# A nanobody against an IrrE N-terminal-like domain

## The target and its site

The target was the IrrE N-terminal-like domain-containing protein from Clostridium, or possibly one domain of it. The site considered here combined helix residues (L23, A26, Y27, K34, L37), strand residues (N62, R64, V69, Y71, A76, I77, L78, E79) and the loops between them (G30 to D33, V61, D73 to L75, I80, F81). It was therefore a mixed surface: greasy and aromatic in places, with acids at D33 and D73 and bases at K34 and R64.

Target sequence: MNIKQEKRARNWAYEKLIGIVELINAYKKGVQDKHELADYLGVTEVFLEEAISYYHSKYGVNYRIDNYVVYFDPLAILEIF

The binder was a nanobody of 120 residues, numbered sequentially along the chain.

Starting nanobody: QVQLQESGGGLVQPGGSLRLSCAASGSISPRYIPGWYRQTPGNQRELVATISSGGNTLYADSLKGRFTISRENAENTVYLQMNSLKPEDTAIYYCKYTDSDSALGRPNYWGQGTQVTVSS

Folding the sequences together gives this model.
């Protein structure tokens, strides 16, 4: 497997295991810190950090979905309404 | 333990300008995300603008480029320049401070609000 194929597979895993909707669900459930967030998502903290960095590179500073804004550096969720 | 003090509101005629200020004091997070929200009677607070620690801005679509958010990090102050004001902009404007050093942006702090009234 070449480097491009490995990167594509890793990016797929980030989106599969750490969905933006699941980040919003964690926020709504009152998740307090990075350790708790990683546990909620069923991943390591390192994998979580890599996935957030991936989303930052893909979407830029923030991503708007429904009535939420998700910031990726650092990770934060703001309600619009 | 963050205290937010808003200023700069008032009565202005349509087409006029106002500059709102929000000074933050207390235990200020180095990575906070300040912003402005507004509320009209009978409605929920709505986002007006935010600005990240790196200077990246986000505006509500309804503003159509009439408002500019900026920040002075040395004084922990955020500004909202409001130009070409319309009666529809009449609202209480609130400063909000989102602490981004914790997961998912908690806790949140709100200012007391400053009234902006646009009327002929």
């Amino acid at each position: 497997m070449n480097i491009k194929q490995e990167k594509r597979a890793r990016n797929w895993a980030y989106e599969k295991l750490i969905g933006i909707v699941e980040l919003i669900n964690a926020y709504k459930k009152g998740v307090q810190d990075k350790h708790e967030l990683a546990d909620y998502l069923g991943v390591t903290e390192v994998f979580l950090e890599e996935a957030i960095s991936y989303y930052h590179s893909k979407y830029g500073v923030n991503y708007r979905i429904d009535n939420y804004v998700v910031y990726f550096d650092p990770l934060a969720i703001l309600e619009i309404f | 333990q963050v205290q937010l003090q808003e200023s700069g509101g008032g009565l202005v005629q349509p087409g006029g300008s106002l500059r709102l200020s929000c000074a933050a004091s207390g235990s200020i997070s180095p990575r906070y995300i300040p912003g402005w929200y507004r509320q009209t009677p009978g409605n929920q607070r709505e986002l007006v603008a935010t600005i990240s620690s790196g200077g990246n801005t986000l505006y509500a679509d309804s503003l159509k480029g009439r408002f500019t958010i900026s920040r002075e990090n040395a004084e922990n102050t955020v500004y909202l320049q409001m130009n070409s004001l319309k009666p529809e902009d009449t609202a209480i404007y609130y400063c909000k401070y989102t602490d981004s050093d914790s997961a998912l942006g908690r806790p949140n702090y709100w200012g007391q609000g400053t009234q902006v009234t646009v009327s002929s």

Both the structures and the verdicts on binding were computed, resting on a model's own judgement of each interface, and nothing was measured. The starting nanobody had no trustworthy placement on the target, so its contacts could not be described. Each variant was compared with the working design, the best found up to that point.

## CDR1 and CDR2 at the strands

The first variant combined R31->H in CDR1 with G105->H in CDR3, and a predicted loss followed. Neither histidine could be placed reliably on the target, nor could the residues they replaced. The contacts thus gave no explanation, and the two mutations could not be separated. The starting nanobody remained the working design.

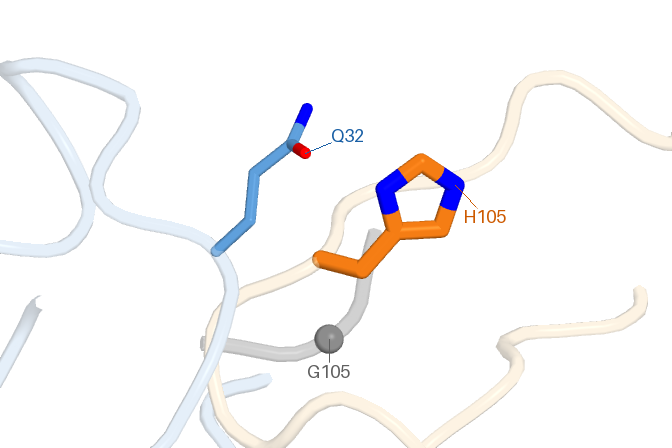
Close-up of G105->H near target residue Q32, with the old side chain gray, the new one orange and the target's residues blue. The close-ups each come from a single predicted structure, whose polar contacts are dashed; the text goes by what most predictions agree on, which may be fewer bonds.

R31->K was next paired with L58->F in CDR2, and together they were predicted to be advantageous. K31 now rested against the target's P74, and F58 lay against N62 and V69. A broad aromatic ring probably suited the nonpolar side of V69, but the pair was tested together, so neither mutation could claim the gain. Both were carried forward.

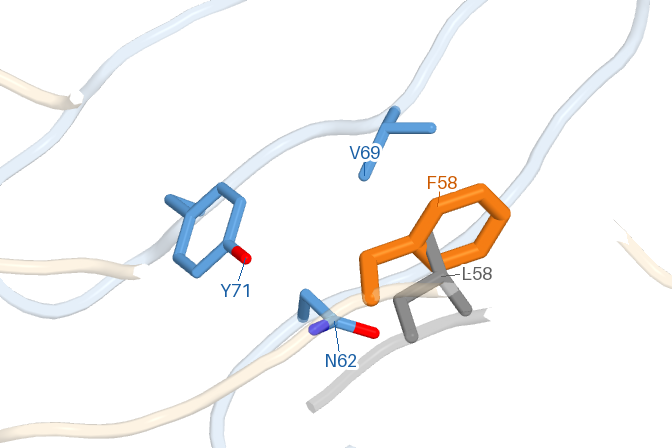
Close-up of L58->F with target residues N62, V69 and Y71.

T50->K and S52->R, both in CDR2, were predicted to be severely damaging as a pair. In the working design T50 hydrogen-bonded to Y71 and touched L78, while S52 lay against Y71. With the two long cations in place, no reliable contact remained at either position. Bulk and charge probably fitted poorly beside Y71 and L78, though the share of each mutation was unknown. The working design was unchanged.

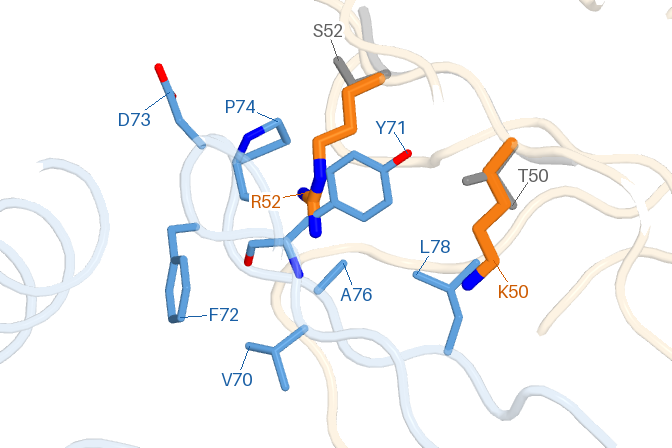
Close-up of T50->K and S52->R, laid onto the earlier design's pose, with target residues V70, Y71, F72, D73, P74, A76 and L78.

F58->S tested the CDR2 aromatic alone, and the predicted loss was large. F58 had covered N62 and V69; S58 had no dependable contact with the target. A small polar side chain probably could not replace the nonpolar surface of the ring. F58 was retained.

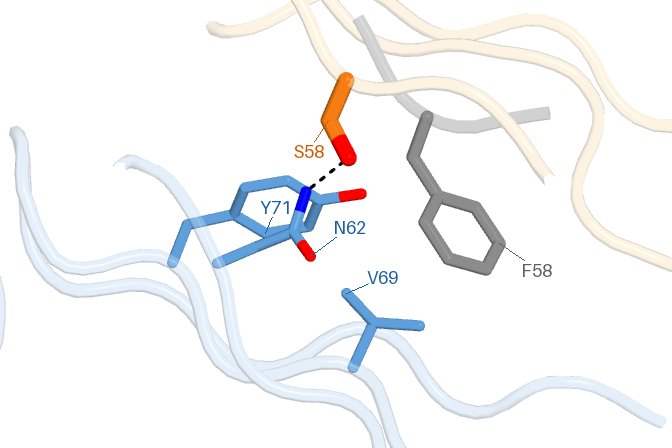
Close-up of F58->S with target residues N62, V69 and Y71.

S52->N, also in CDR2, brought a large predicted gain. N52 kept the contact with Y71 and added a side-chain hydrogen bond to the backbone of D73. Elsewhere, I33 came to rest on L78, while S100 lost its contact with P74. The longer, amide-bearing side chain probably helped by reaching a polar partner that serine had not engaged. N52 joined the working design.

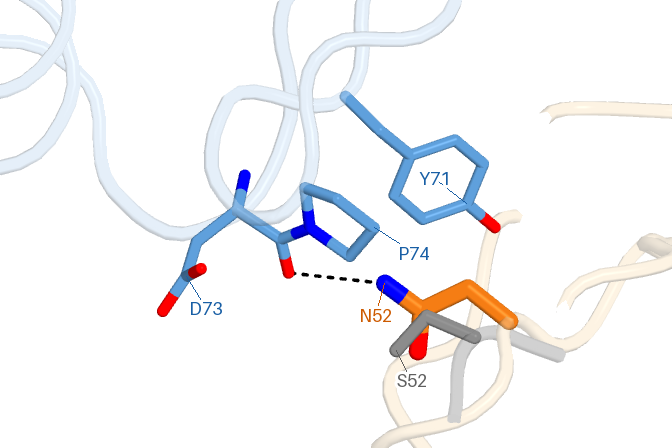
Close-up of S52->N with target residues Y71, D73 and P74.

## CDR3 near P74, and CDR2 near R64

S100->T in CDR3 was predicted to be harmless, with no clear change in either direction. S100 had made only slight contact with A76, whereas T100 lay against P74. A103 and L104 also gained contact with L37, but the backbones of N56 and F58 lost their hydrogen bonds to Y71. These exchanges may have offset one another. S100 stayed.

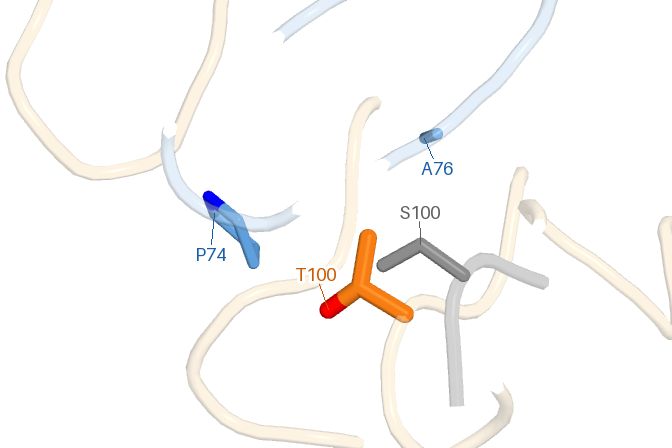
Close-up of S100->T with target residues P74 and A76.

F58->D was predicted to be harmful, and strongly so. F58 had been in contact with N62, R64 and V69, with its backbone hydrogen-bonded to Y71; D58 could not be placed with confidence. The acid might have been expected to attract R64, but that possible benefit evidently did not make up for the lost aromatic surface. The working design kept F58.

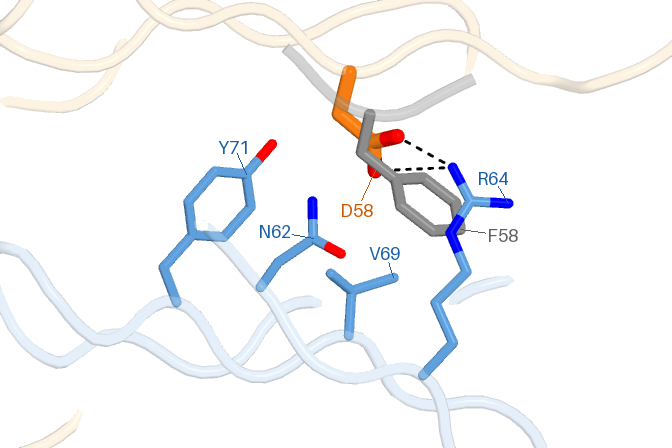
Close-up of F58->D with target residues N62, R64, V69 and Y71.

## The CDR1 interior and the CDR3 loop

P34->M in CDR1 gave a predicted gain, although neither side chain had a steady contact with the target. The changes lay elsewhere: K31 formed a salt bridge with D73, I33 moved from L78 to P74, and T50 touched Y71. In exchange, Y37 lost a hydrogen bond to the backbone of E79, and the backbone of F58 lost one to Y71. An indirect effect on CDR1 was possible, but the contacts did not establish it. M34 was carried forward.

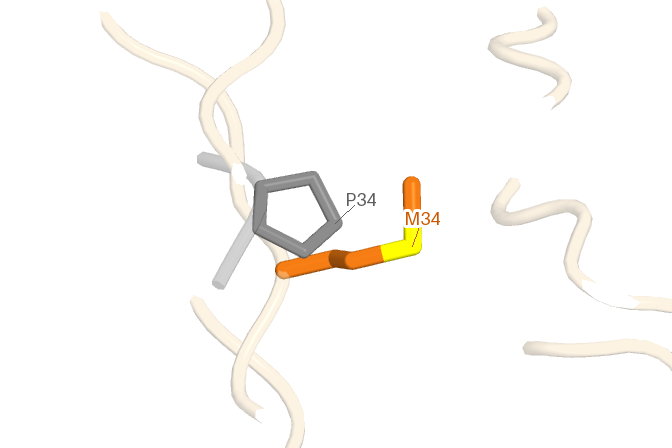
Close-up of P34->M, where no target residue is close enough to be drawn.

A103->G in CDR3 was predicted to be damaging. A103 had rested on Q32; G103 made only faint contact with Q32, D33 and L75. The K31 salt bridge with D73 disappeared as well, although Y37 regained its hydrogen bond to the backbone of E79. Losing even a methyl group probably weakened the local fit. A103 was kept.

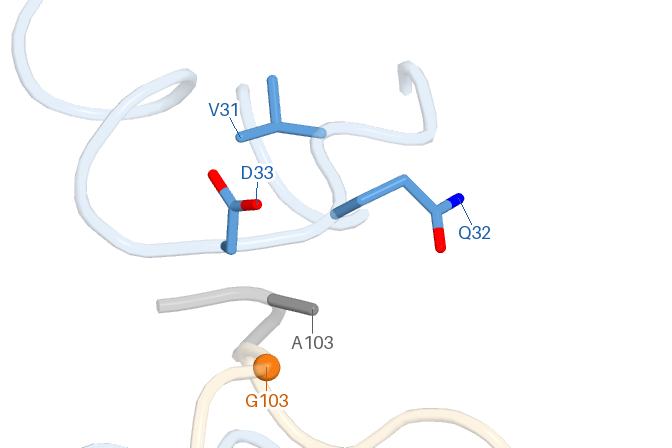
Close-up of A103->G with target residues V31, Q32 and D33.

K31->T in CDR1 and F58->R in CDR2 were made together, and the predicted loss was large. K31 had paired with D73, and F58 had covered N62, R64 and V69; neither replacement had a reliable contact. Threonine carries no charge to offer D73, and arginine at position 58 would have brought a second positive charge towards R64. Either could have contributed, and the variant did not separate them. The working design stood.

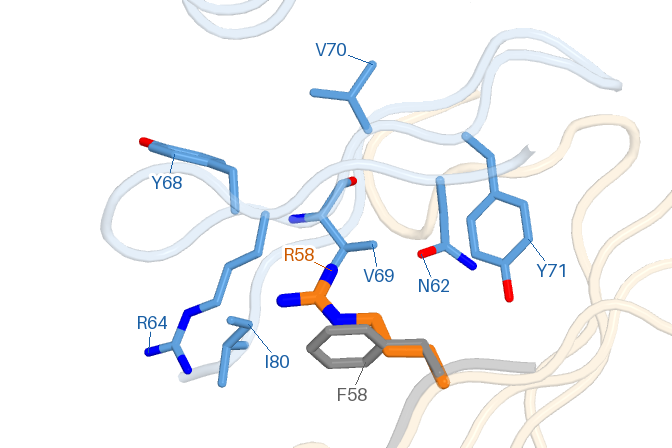
Close-up of F58->R, laid onto the earlier design's pose, with target residues N62, R64, Y68, V69, V70, Y71 and I80.

S102->R in CDR3 was predicted to be tolerated, leaving the ranking about level. S102 had made no steady contact, while R102 hydrogen-bonded to Q32. A103 lost its own contact with Q32, so one interaction may simply have replaced another. S102 remained for the time being.

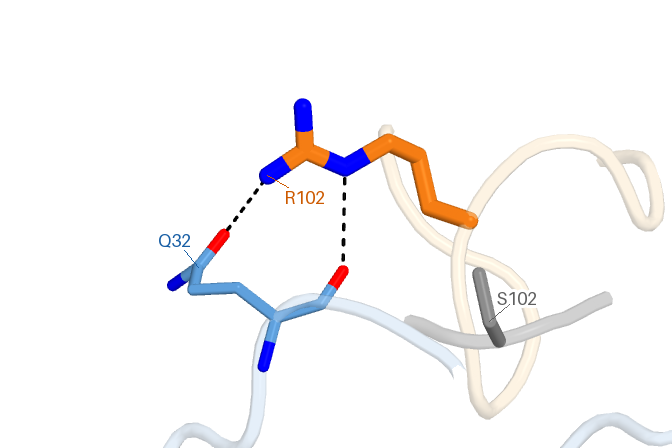
Close-up of S102->R near target residue Q32.

With P30->S in CDR1, the prediction was again essentially unchanged. Neither proline nor serine had a steady contact with the target, which was consistent with a harmless swap. P30 was retained.

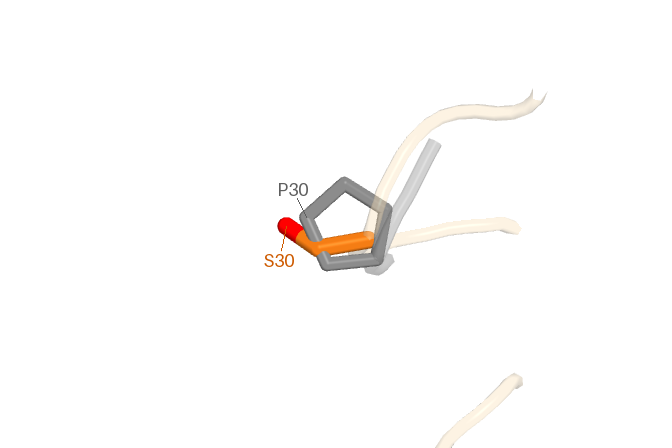
Close-up of P30->S, where no target residue is close enough to be drawn.

## CDR3 over Q32 and D33

D101->K and S102->R, neighbors in CDR3, were predicted to be helpful together. K101 only grazed K34, but R102 now lay against Q32 and formed a salt bridge with D33. R106 also gained a hydrogen bond to the backbone of V31, while A103 again lost Q32. Exchanging an acid for a base probably made the loop more compatible with acidic D33. Since S102->R alone had been roughly neutral, the gain depended on D101->K or on the combination. Both mutations were carried forward.

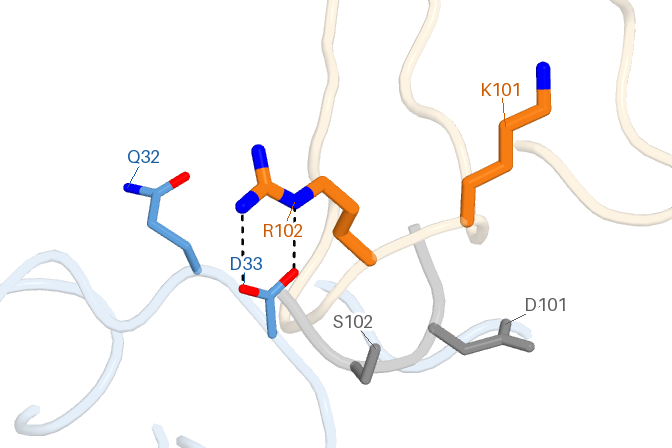
Close-up of S102->R and D101->K with target residues Q32 and D33.

F58->S returned, this time with R106->K in CDR3, and the pair was predicted to be highly damaging. F58 had touched N62, R64, V69 and I80; S58 kept only V69. R106 had contacted Y27 and Q32 and hydrogen-bonded to the backbone of Y27 and V31, whereas K106 had only weak contact with G30 and V31. The serine had been strongly unfavorable by itself, so the cost of the lysine remained unclear. Neither was adopted.

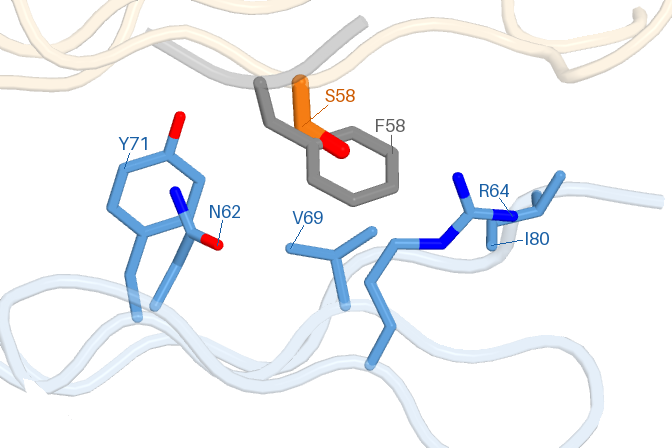
Close-up of F58->S with target residues N62, R64, V69, Y71 and I80.

G105->Y in CDR3 produced a large predicted loss. G105 had shared a backbone-to-backbone hydrogen bond with L75. Y105 instead lay against G30 and Q32, and R102 lost both its contact with Q32 and its salt bridge with D33. A103 gained contacts with A76 and I77, but these evidently did not compensate. The bulky ring probably crowded a place that suited glycine. G105 was kept.

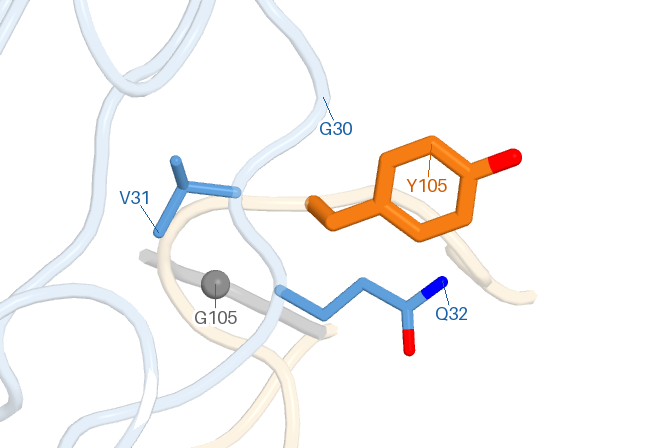
Close-up of G105->Y with target residues G30, V31 and Q32.

## CDR2 against Y71 and the N62 to I80 patch

N52->T was predicted to be harmful. T52 still touched Y71 but lacked the hydrogen bond that N52 had made to the backbone of D73. Contacts from K31 to P74 and from T50 to Y71 also vanished, as did the hydrogen bond from the backbone of T57 to N62. The shorter side chain, without an amide, was probably a poorer partner for D73. N52 stayed.

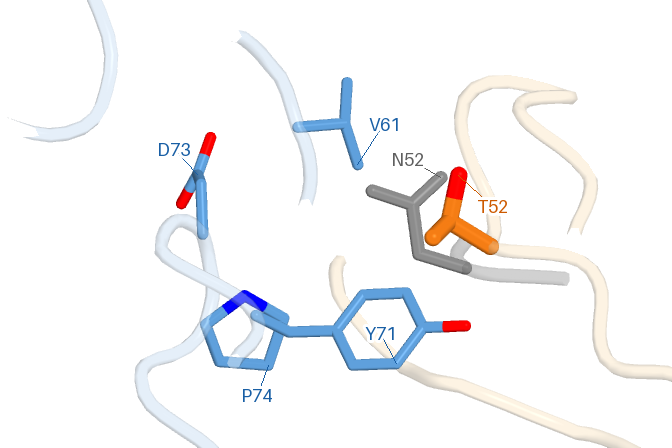
Close-up of N52->T with target residues V61, Y71, D73 and P74.

F58->L, a change from one nonpolar side chain to another, still brought a large predicted loss. L58 held R64 and V69 but gave up N62 and I80, and the hydrogen bond from the backbone of T57 to N62 was lost too. Greasiness alone was apparently not enough; the breadth of the aromatic ring probably mattered. The working design kept F58.

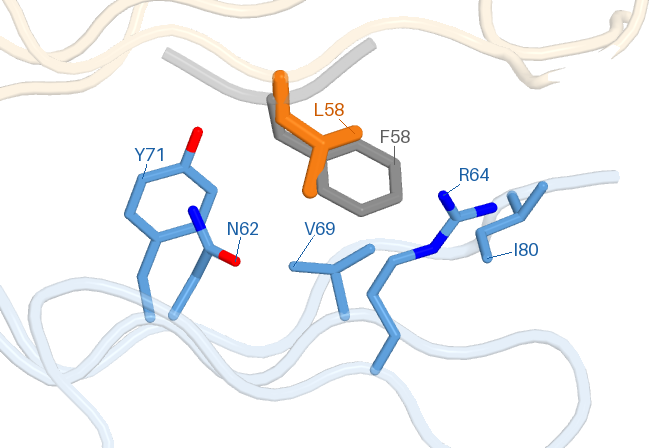
Close-up of F58->L with target residues N62, R64, V69, Y71 and I80.

The best design overall therefore carried R31->K, P34->M, S52->N, L58->F, D101->K and S102->R. It was predicted to be far better than the starting nanobody, with a confidently modelled interface.

Best nanobody: QVQLQESGGGLVQPGGSLRLSCAASGSISPKYIMGWYRQTPGNQRELVATINSGGNTFYADSLKGRFTISRENAENTVYLQMNSLKPEDTAIYYCKYTDSKRALGRPNYWGQGTQVTVSS

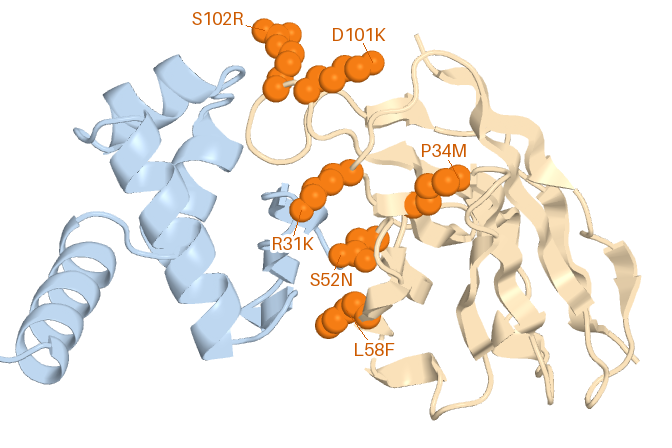
The whole final complex, with the target pale blue, the binder pale orange and the side chains that differ from the start shown as orange spheres.

## What this target asked of a binder

The clearest lesson concerned position 58. The predictions favored phenylalanine there, against N62, R64, V69 and I80. Serine, aspartate and leucine each lost heavily when tested alone, and arginine did so alongside K31->T. Small, charged or merely aliphatic side chains were best avoided.

At position 52, the predictions favored asparagine, which could contact Y71 and hydrogen-bond to the backbone of D73. Serine and threonine were poorer. Arginine was tested only together with T50->K, so that failure warned against the pair rather than either residue. T50 itself touched Y71 and L78 in the best design.

Position 31 faced D73 and P74, where a positive charge was reasonable. Lysine was never compared with arginine by itself, however, so its superiority was unproven. M34 was favored without a clear reason from its contacts.

In CDR3, the predictions favored basic residues at 101 and 102 as a pair, with R102 meeting Q32 and D33. They also favored alanine over glycine at 103, and glycine over tyrosine at 105. R106 made several contacts around Y27, V31 and Q32, but its replacement was never isolated. L104 sat among A26, Y27, L37, L75 and I77, which suggested a need for a nonpolar side chain, though no variant tested it. Positions 30 and 100 tolerated the single swaps tried, and so offered more freedom than the aromatic contact at 58.